# Side-chain replacements in a nanobody against a Shimwellia cupin domain protein

The surface covered by this nanobody (VHH) took in several strands of a Shimwellia cupin domain protein, the loops around them and some helical residues. It was a mixed surface of charged side chains, prolines and aromatic rings.

Target sequence, possibly one domain of a larger protein: MKRPDYIKHWHVLEGPDNAGYPGSDEKFAISTPVARHVGLRRLGVSHIRLPPGRRTSYPYAQSSDELYIYVLEGYPQVWVNGSLHELSPGDSVGFVPGTGLCHTFLNNTAEDVRFLVVEEPPHPDNRTYFPLNPGYAATRHDRWIDHPPQFFGAHDGKPDQLKKPRR

Starting nanobody: QVQLVESGGGLVQAGDSLRLSCAASGRLSRIRAMGWFRQAPGKERERVASIKIVDGKTDYADSVKGRFTISRDNAKRTLYLQMNTLKPEDTAVYYCAALGLFHGFYWGQGTQVTVSS

Structure prediction before any mutation:
């Protein structure tokens, strides 16, 4: 029985596993824009599946755009300025734009992690910085140079699977 | 996620023009910008041109300024790269890219452009 077009399950909407950064073969999260699929233009709502051993992004902060993340399933870690914080289903994280709190999400577990992500329409003056990926940052035209100073802990923002033995 | 398909590549002579197209299909994520990258044999993938979705601002690598023009047809969800005065140095696989939610890219498969002297 066919459901109305405004009722969708994320699994049937999920697309290819093709996110990445230039010059890297690292794989990232699989993002499904559930709100845009049903025609919403202002609310940005996405389902994120984060397979084992991956992270959602290079660690970054942004100056203007708001992002809110809610854990649906699994036990990810949020990395903030070099420190890890354990999360569980029902936890949520918001990053106030302009603060400079650099972040990413890691899955060091053996199971998928799933998030719901809520965002606003992009601001035209939004700027970003990538303190741990200066080569990528140098290619961006929206570099955030005058961000507030940040203090970083020791963690490099990479899941355990990406920490290759020295050879 | 977004599926990107490039077309319009081919073999041309130095000084010729060529127009690349990139069709965005499938389930579209919130896209912040679109652009073209290229990768010549033995070289790293480099940005060629980009366009911000919110305000239409464009940017170009120095090596292509004045010769290449990026444009977008909002109604058709198609990105174009007009390449004029092609040089052998422009020989590369050209990739369409969309800048997504976490400020990384979703990539197309690429289209070969070969410029002979």
């Amino acid at each position: 029985m066919k459901r109305p077009d405004y009722i969708k399950h994320w699994h049937v909407l999920e697309g290819p596993d093709n996110a990445g950064y230039p010059g890297s073969d690292e794989k990232f999260a699989i993002s499904t824009p559930v709100a845009r699929h049903v025609g919403l233009r202002r609310l940005g709502v996405s389902h994120i599946r984060l397979p084992p051993g991956r992270r959602t992004s290079y660690p970054y902060a942004q100056s203007s755009d708001e992002l809110y993340i809610y854990v649906l399933e699994g036990y990810p870690q949020v990395w903030v300025n070099g420190s890890l914080h354990e999360l569980s289903p029902g936890d949520s994280v918001g990053f106030v734009p302009g603060t400079g709190l650099c972040h990413t999400f890691l899955n060091n577990t053996a199971e998928d992690v799933r998030f719901l992500v809520v965002e606003e329409p992009p601001h035209p003056d939004n700027r970003t910085y990538f303190p741990l990926n200066p080569g990528y940052a140098a290619t961006r035209h929206d570099r955030w140079i005058d961000h507030p100073p940040q203090f970083f802990g020791a963690h490099d923002g990479k899941p355990d699977q990406l920490k290759k033995p020295r050879r | 996620q977004v599926q990107l398909v490039e077309s319009g590549g081919g073999l041309v002579q130095a000084g010729d023009s060529l127009r690349l197209s990139c069709a965005a299909s499938g389930r579209l994520s919130r896209i912040r910008a679109m652009g073209w990258f290229r990768q010549a044999p033995g070289k790293e993938r480099e940005r060629v041109a980009s366009i911000k979705i919110v305000d239409g601002k464009t940017d170009y690598a120095d090596s292509v300024k004045g010769r290449f023009t990026i444009s977008r047809d909002n109604a058709k969800r198609t990105l174009y790269l007009q390449m004029n005065t092609l040089k052998p140095e422009d020989t590369a696989v050209y990739y369409c890219a969309a800048l997504g939610l976490f400020h990384g890219f979703y990539w197309g498969q690429g289209t070969q452009v070969t410029v002979s002297s």

Numbering runs sequentially along each chain and follows no antibody scheme. All structures were modelled, and every statement about binding is a prediction from the modelled interface, with nothing measured.

At the start, the binder's CDR1 lay near target Pro33, Arg36, His37 and Glu119, while CDR2 reached Pro124 and His141. CDR3 ran along target Asn18 to Pro22 and extended to Tyr60, Tyr136 and Arg140. Each variant was compared with the best design up to that point, called the parent.

## 1. R27S/Y106R

With R27S in CDR1 and Y106R in CDR3, the modelled interface was essentially unchanged. Binder Ser27 kept the arginine's contact with target His37 and also met Pro33, while binder Arg106 lay against target Asn18 and Ala19 as the tyrosine had. The binder's Gln3 picked up target Pro16. Such different side chains keeping the same partners suggested tolerant positions. The starting design remained the parent.

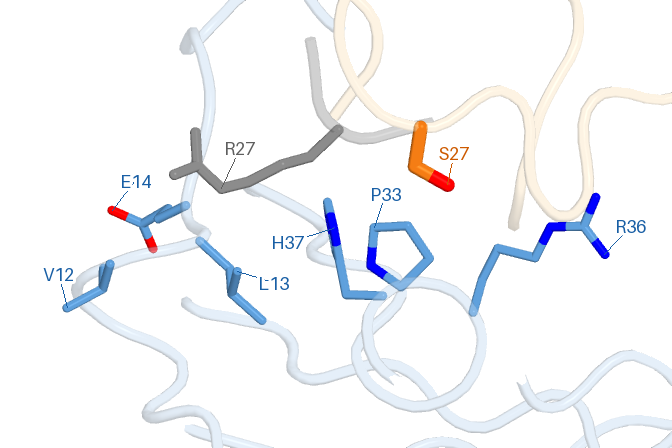
R27S near target Pro33, Arg36 and His37, with the old side chain gray, the new one orange and target residues blue. These views use one predicted model apiece and draw its polar contacts as dashes; the text follows the consensus of the predictions, so the two can differ.

## 2. L28A

The CDR1 replacement L28A ranked about level with the parent and was not kept. Leucine and alanine both only grazed target Pro33 and Arg36, so shortening the side chain had little contact to remove.

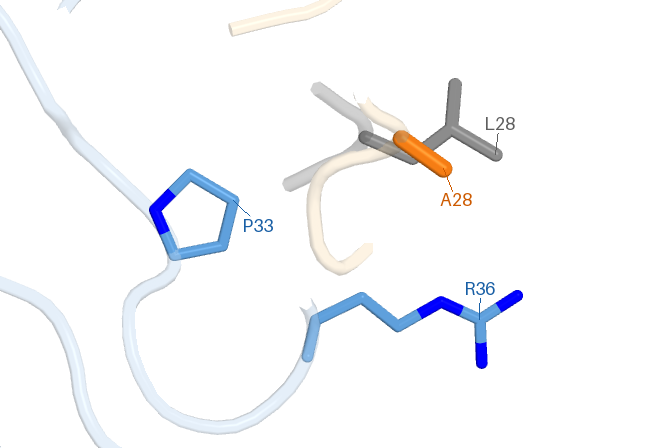
L28A beside target Pro33 and Arg36.

## 3. R30Y/K52V

Predicted affinity rose with R30Y in CDR1 and K52V in CDR2, and this variant became the parent. Binder Arg30 had hydrogen-bonded to the backbone of target Arg42 and Glu120, but had also placed its positive charge close to target Arg36. Tyr30 rested against target Arg36, Gly44 and the stretch from Glu119 to Pro122, with hydrogen bonds to the backbone of Arg41, Arg42 and Gly44. Nearby, binder Ser29 gained a hydrogen bond to target Glu119.

Binder Val52 gave up the lysine's hydrogen bond to the target Pro124 backbone and made no consistent contact. A neutral ring that fitted the site and removed a charge repulsion was the likelier source of the gain, although neither replacement was tried alone.

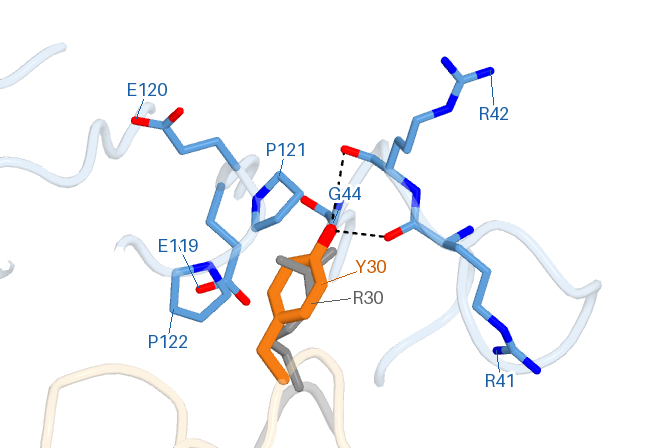
R30Y among target Arg41, Arg42, Gly44 and Glu119 to Pro122.

## 4. R27E/L99P

Combining R27E in CDR1 with L99P in CDR3 left predicted affinity about where it was, and the parent stayed. Binder Glu27 still touched target Arg36 but lost His37, and no salt bridge appeared despite the opposite charges. Pro99 dropped the leucine's contact with target Arg140. Elsewhere in the binder, Leu101 reached target Ser31, Ser29 lost its bond to Glu119, and Tyr30 lost contact with Gly44 and Glu119. These changes apparently mattered little or offset one another.

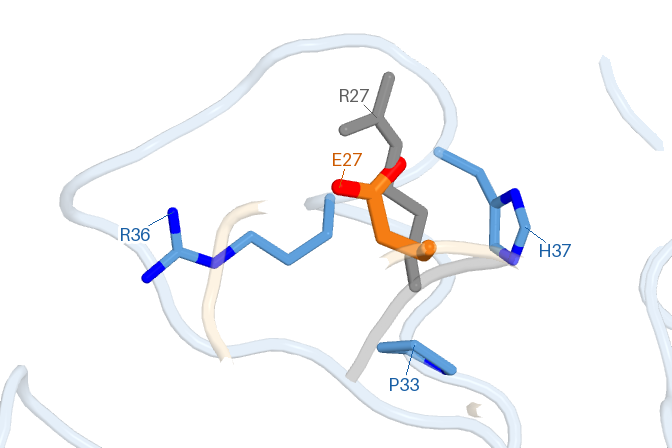
R27E next to target Pro33, Arg36 and His37.

## 5. Y30E

Y30E made the modelled interface deteriorate sharply and was discarded. The binder shifted, leaving Glu30 in only glancing contact with target Ala19, Ser31 and Arg36. The tyrosine's packing and hydrogen bonds disappeared, as did the bonds from binder Val2 to target Asn18 and from binder Ser29 to target Glu119. A carboxylate probably suited this site poorly because, despite the nearby arginines, target Glu119 and Glu120 bordered it.

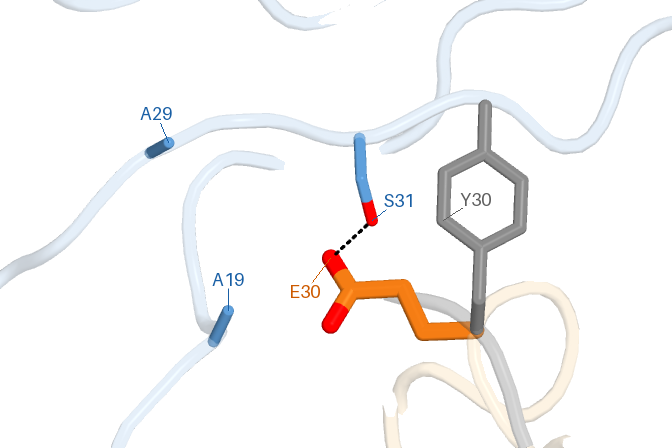
Y30E with target Ala19, Ala29 and Ser31, the old binder laid onto the new pose.

## 6. H103V

The CDR3 replacement H103V was predicted to destabilize the complex, so it was dropped. Binder His103 had nestled against target Tyr60, Thr128 and Arg140 and hydrogen-bonded to Gln62 and Arg140. Valine kept Tyr60, added Phe130 and preserved the backbone-mediated bonds to Tyr136 and Arg140, but could not make the histidine's side-chain bonds. Their loss may have contributed, as may an awkward fit of the branched side chain. A new bond from binder Ser29 to target Ser46 did not compensate.

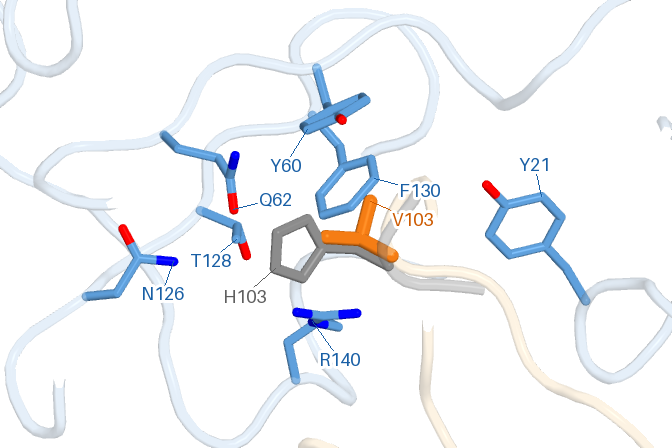
H103V amid target Tyr60, Gln62, Thr128, Phe130 and Arg140.

## 7. Y30G

Y30G ranked worse than the parent and was set aside. With no side chain, binder Gly30 only brushed target Arg36 and Pro122. Binder Ser29 lost its bond to target Glu119, though binder Arg27 gained one to the Arg36 backbone. Since glycine introduced neither charge nor bulk, the result suggested that the tyrosine itself had been contributing.

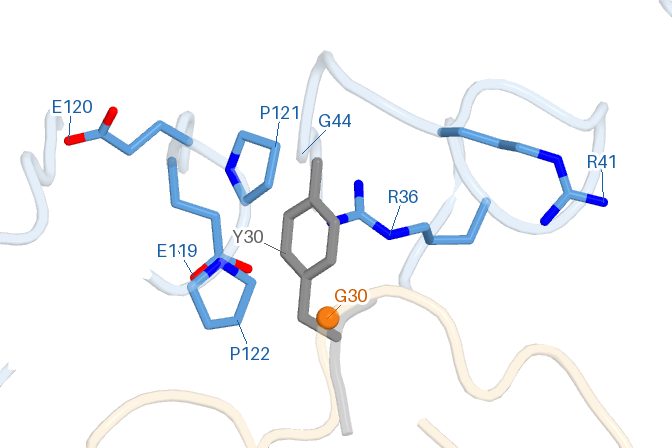
Y30G facing target Arg36, Arg41, Gly44 and Glu119 to Pro122.

## 8. Y30I/F102L

Pairing Y30I in CDR1 with F102L in CDR3 gave what was expected to be a much weaker binder, and the parent was retained. In the parent, binder Phe102 had lain against target Thr56, Ser57 and Tyr60, with its backbone bonded to Tyr21. The variant could not be placed reliably on the target, so its contacts could not be interpreted. Removing aromatic rings from both loops may have been too costly, but the blame could not be divided between them.

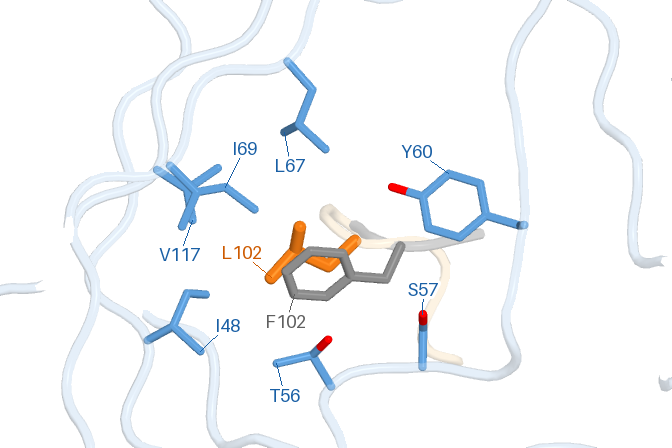
F102L with target Ile48, Thr56, Ser57, Tyr60, Leu67 and Val117.

## 9. Y30D

Predicted affinity fell steeply with Y30D, which was not kept. As with glutamate, the binder moved, and Asp30 ended up hydrogen-bonded to target Ser31, away from the tyrosine's site. Binder Arg27 traded target Arg36 and His37 for Asn18, and binder Val2 lost its bond to Asn18. New contacts from binder Ile31 to target Arg36 and binder Arg32 to target Glu119 did not rescue it. Both acids thus seemed unable to hold CDR1 in place.

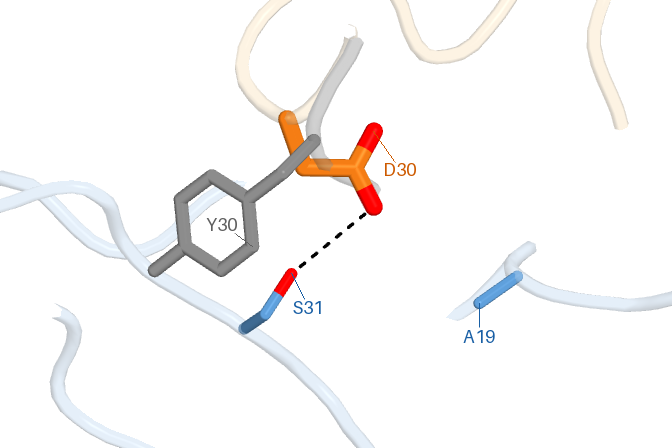
Y30D with target Ala19 and Ser31, the old binder laid onto the new pose.

## 10. Y30T

Y30T ranked far below the parent, which stayed. Binder Thr30 made only marginal contact with target Arg36 and Glu119, and binder Ser29 again lost its bond to Glu119. Threonine offered a hydroxyl but presumably lacked the reach to bring it to the target backbone. The contacts did not explain why it fared worse than glycine.

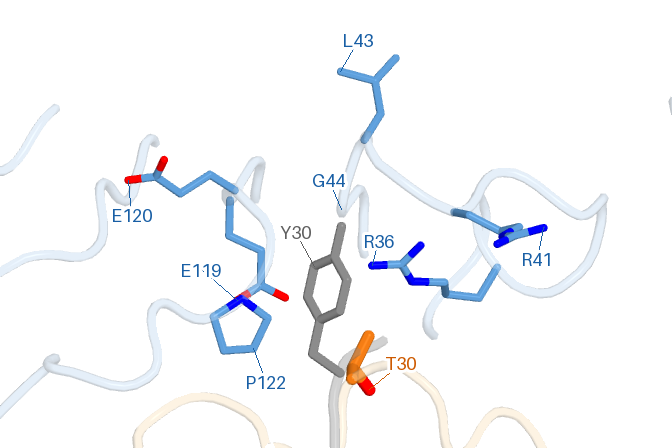
Y30T near target Arg36, Arg41, Gly44, Glu119 and Pro122.

## 11. G104Q

G104Q in CDR3 made no appreciable difference to the modelled interface and was not adopted. Binder Gly104 had only skimmed target Gly20, Tyr21 and Tyr136, whereas glutamine lay against Ala19 and Tyr21 and bonded to the Thr56 backbone. Meanwhile, binder Tyr30 and Trp107 lost their bonds to the backbone of target Arg41 and Gly20, respectively, and binder Leu101 left target Val117. There was room for a side chain, but gains and losses seemed to cancel.

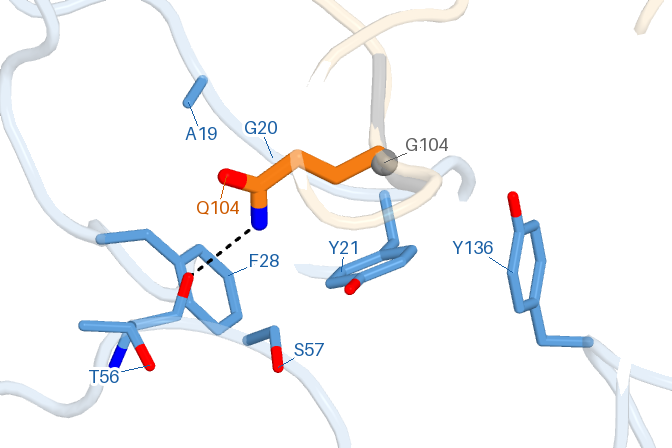
G104Q beside target Ala19, Gly20, Tyr21, Thr56 and Tyr136.

## 12. S29W

The CDR1 replacement S29W was predicted to destabilize the complex severely and was rejected. Binder Ser29 had bonded to target Arg36 through its backbone, and also to Glu119. Tryptophan lay against target Leu40 and Arg41 instead. Its neighbour Tyr30 lost contact with target Glu120 and its bonds to the Arg41 and Arg42 backbone, suggesting that the bulky indole had disturbed the tyrosine's seating.

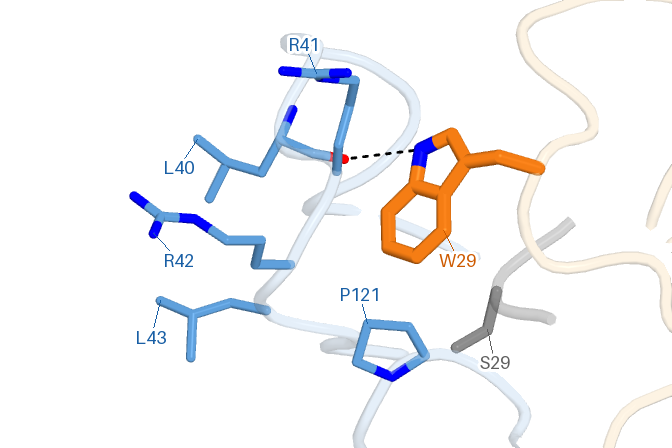
S29W with target Leu40, Arg41, Arg42 and Pro121, the old binder laid onto the new pose.

## 13. L28A

Made this time on the R30Y/K52V parent, L28A ranked better and was carried forward. Either side chain at binder position 28 again only grazed target Pro33 and Arg36, so the contacts did not explain the gain. The contrast with variant 2 could have reflected the altered CDR1 or variation between predictions.

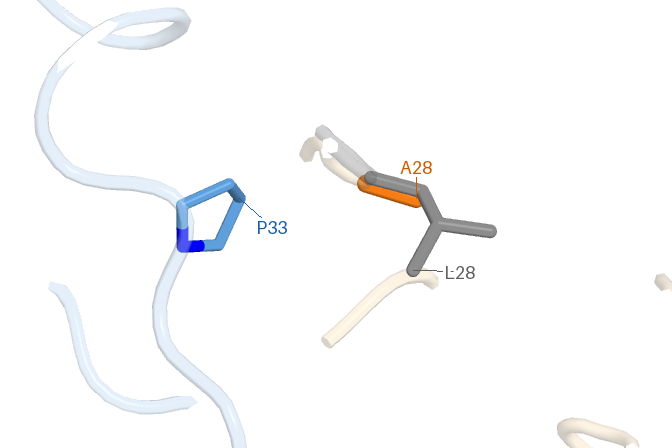
L28A beside target Pro33.

## 14. G104V

The modelled interface improved with G104V, giving a new parent. Where glycine had made little contact, binder Val104 fitted against target Ala19, Gly20, Tyr21 and Phe28. A compact hydrophobic group plausibly suited this partly aromatic patch better than the longer, polar glutamine, although that had been tried on an earlier parent.

Other contacts adjusted too. Binder Phe102 exchanged target Ser57 for Leu67, and its backbone bond to target Tyr21 passed to binder His103. Binder Arg32 gained a salt bridge with target Asp65, while binder Ser29 lost its bond to Glu119.

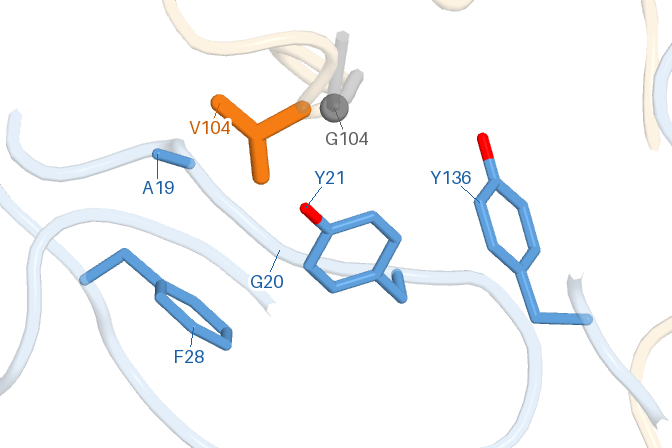
G104V with target Ala19, Gly20, Tyr21, Phe28 and Tyr136.

## 15. F105Y

Predicted affinity held steady with F105Y in CDR3, and the parent was unchanged. Both rings sat against target Pro22 and Tyr136, and both residues made a backbone-to-backbone hydrogen bond with Gly20. The added hydroxyl found no evident partner.

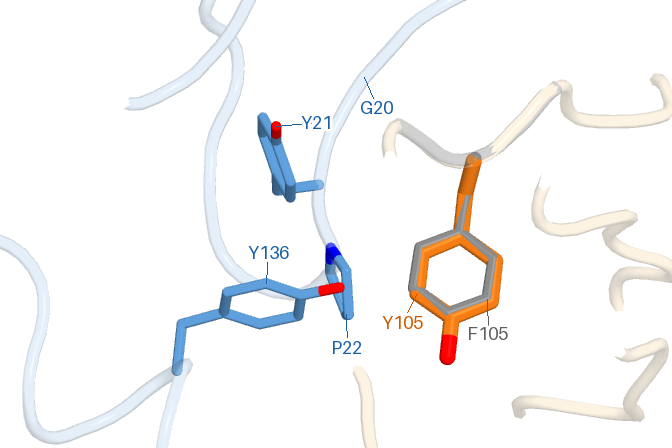
F105Y near target Gly20, Tyr21, Pro22 and Tyr136.

## 16. H103A

H103A ranked about the same as the parent and was not kept. Binder Ala103 lost the histidine's side-chain bonds and its contact with target Thr128, but touched Tyr60 and Phe130 and bonded through its backbone to Tyr21 and Arg140. The histidine's side-chain bonds were therefore dispensable in this parent. Valine's earlier penalty may have come from its branched shape or from the different parent.

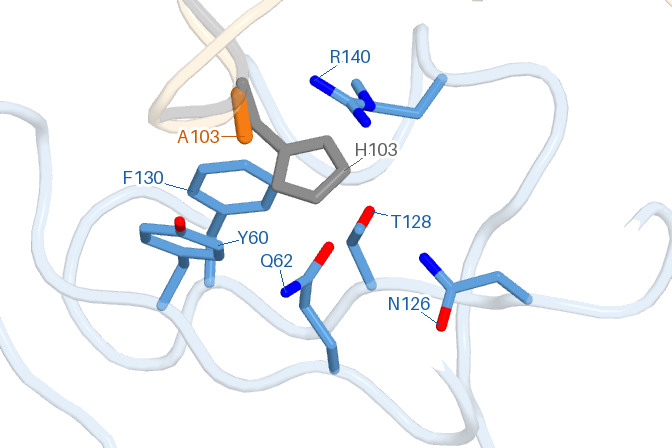
H103A amid target Tyr60, Gln62, Thr128, Phe130 and Arg140.

## The best design and what the target favored

The best design was variant 14, carrying L28A/R30Y/K52V/G104V. It ranked far better than the start, and its interface was predicted with confidence.

Final nanobody: QVQLVESGGGLVQAGDSLRLSCAASGRASYIRAMGWFRQAPGKERERVASIVIVDGKTDYADSVKGRFTISRDNAKRTLYLQMNTLKPEDTAVYYCAALGLFHVFYWGQGTQVTVSS

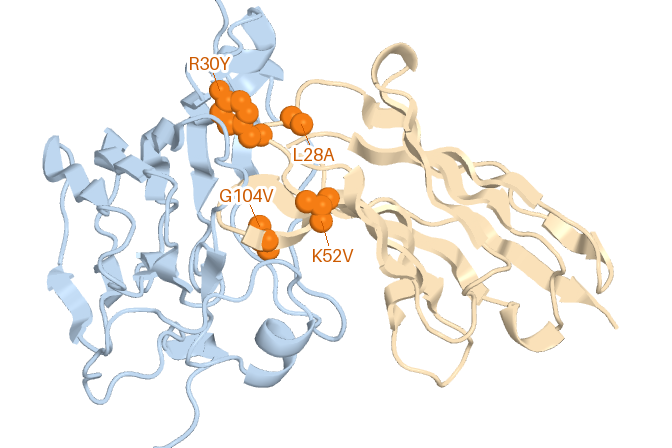
The whole final complex, with the target pale blue, the binder pale orange and side chains that differ from the start as orange spheres.

In CDR1, the predictions favored tyrosine at binder position 30, with its ring against target Gly44 and Glu119 to Pro122 and hydrogen bonds to the Arg41 and Arg42 backbone. They preferred serine to tryptophan at 29 and, less consistently, alanine to leucine at 28. Binder Arg32 formed salt bridges with target Asp65 and Glu119, though it was never varied.

In CDR3, they favored compact, hydrophobic valine at 104, against target Ala19 to Tyr21 and Phe28. Either phenylalanine or tyrosine served at 105, and alanine matched histidine at 103. Binder Phe102 occupied a largely hydrophobic patch of target Ile48, Thr56, Leu67 and Val117, but was never replaced alone. Binder positions 27, 99 and 106 appeared tolerant in paired replacements.

The predictions argued most strongly against acidic or small residues at binder position 30 and a bulky neighbour at 29, and more mildly against valine at 103.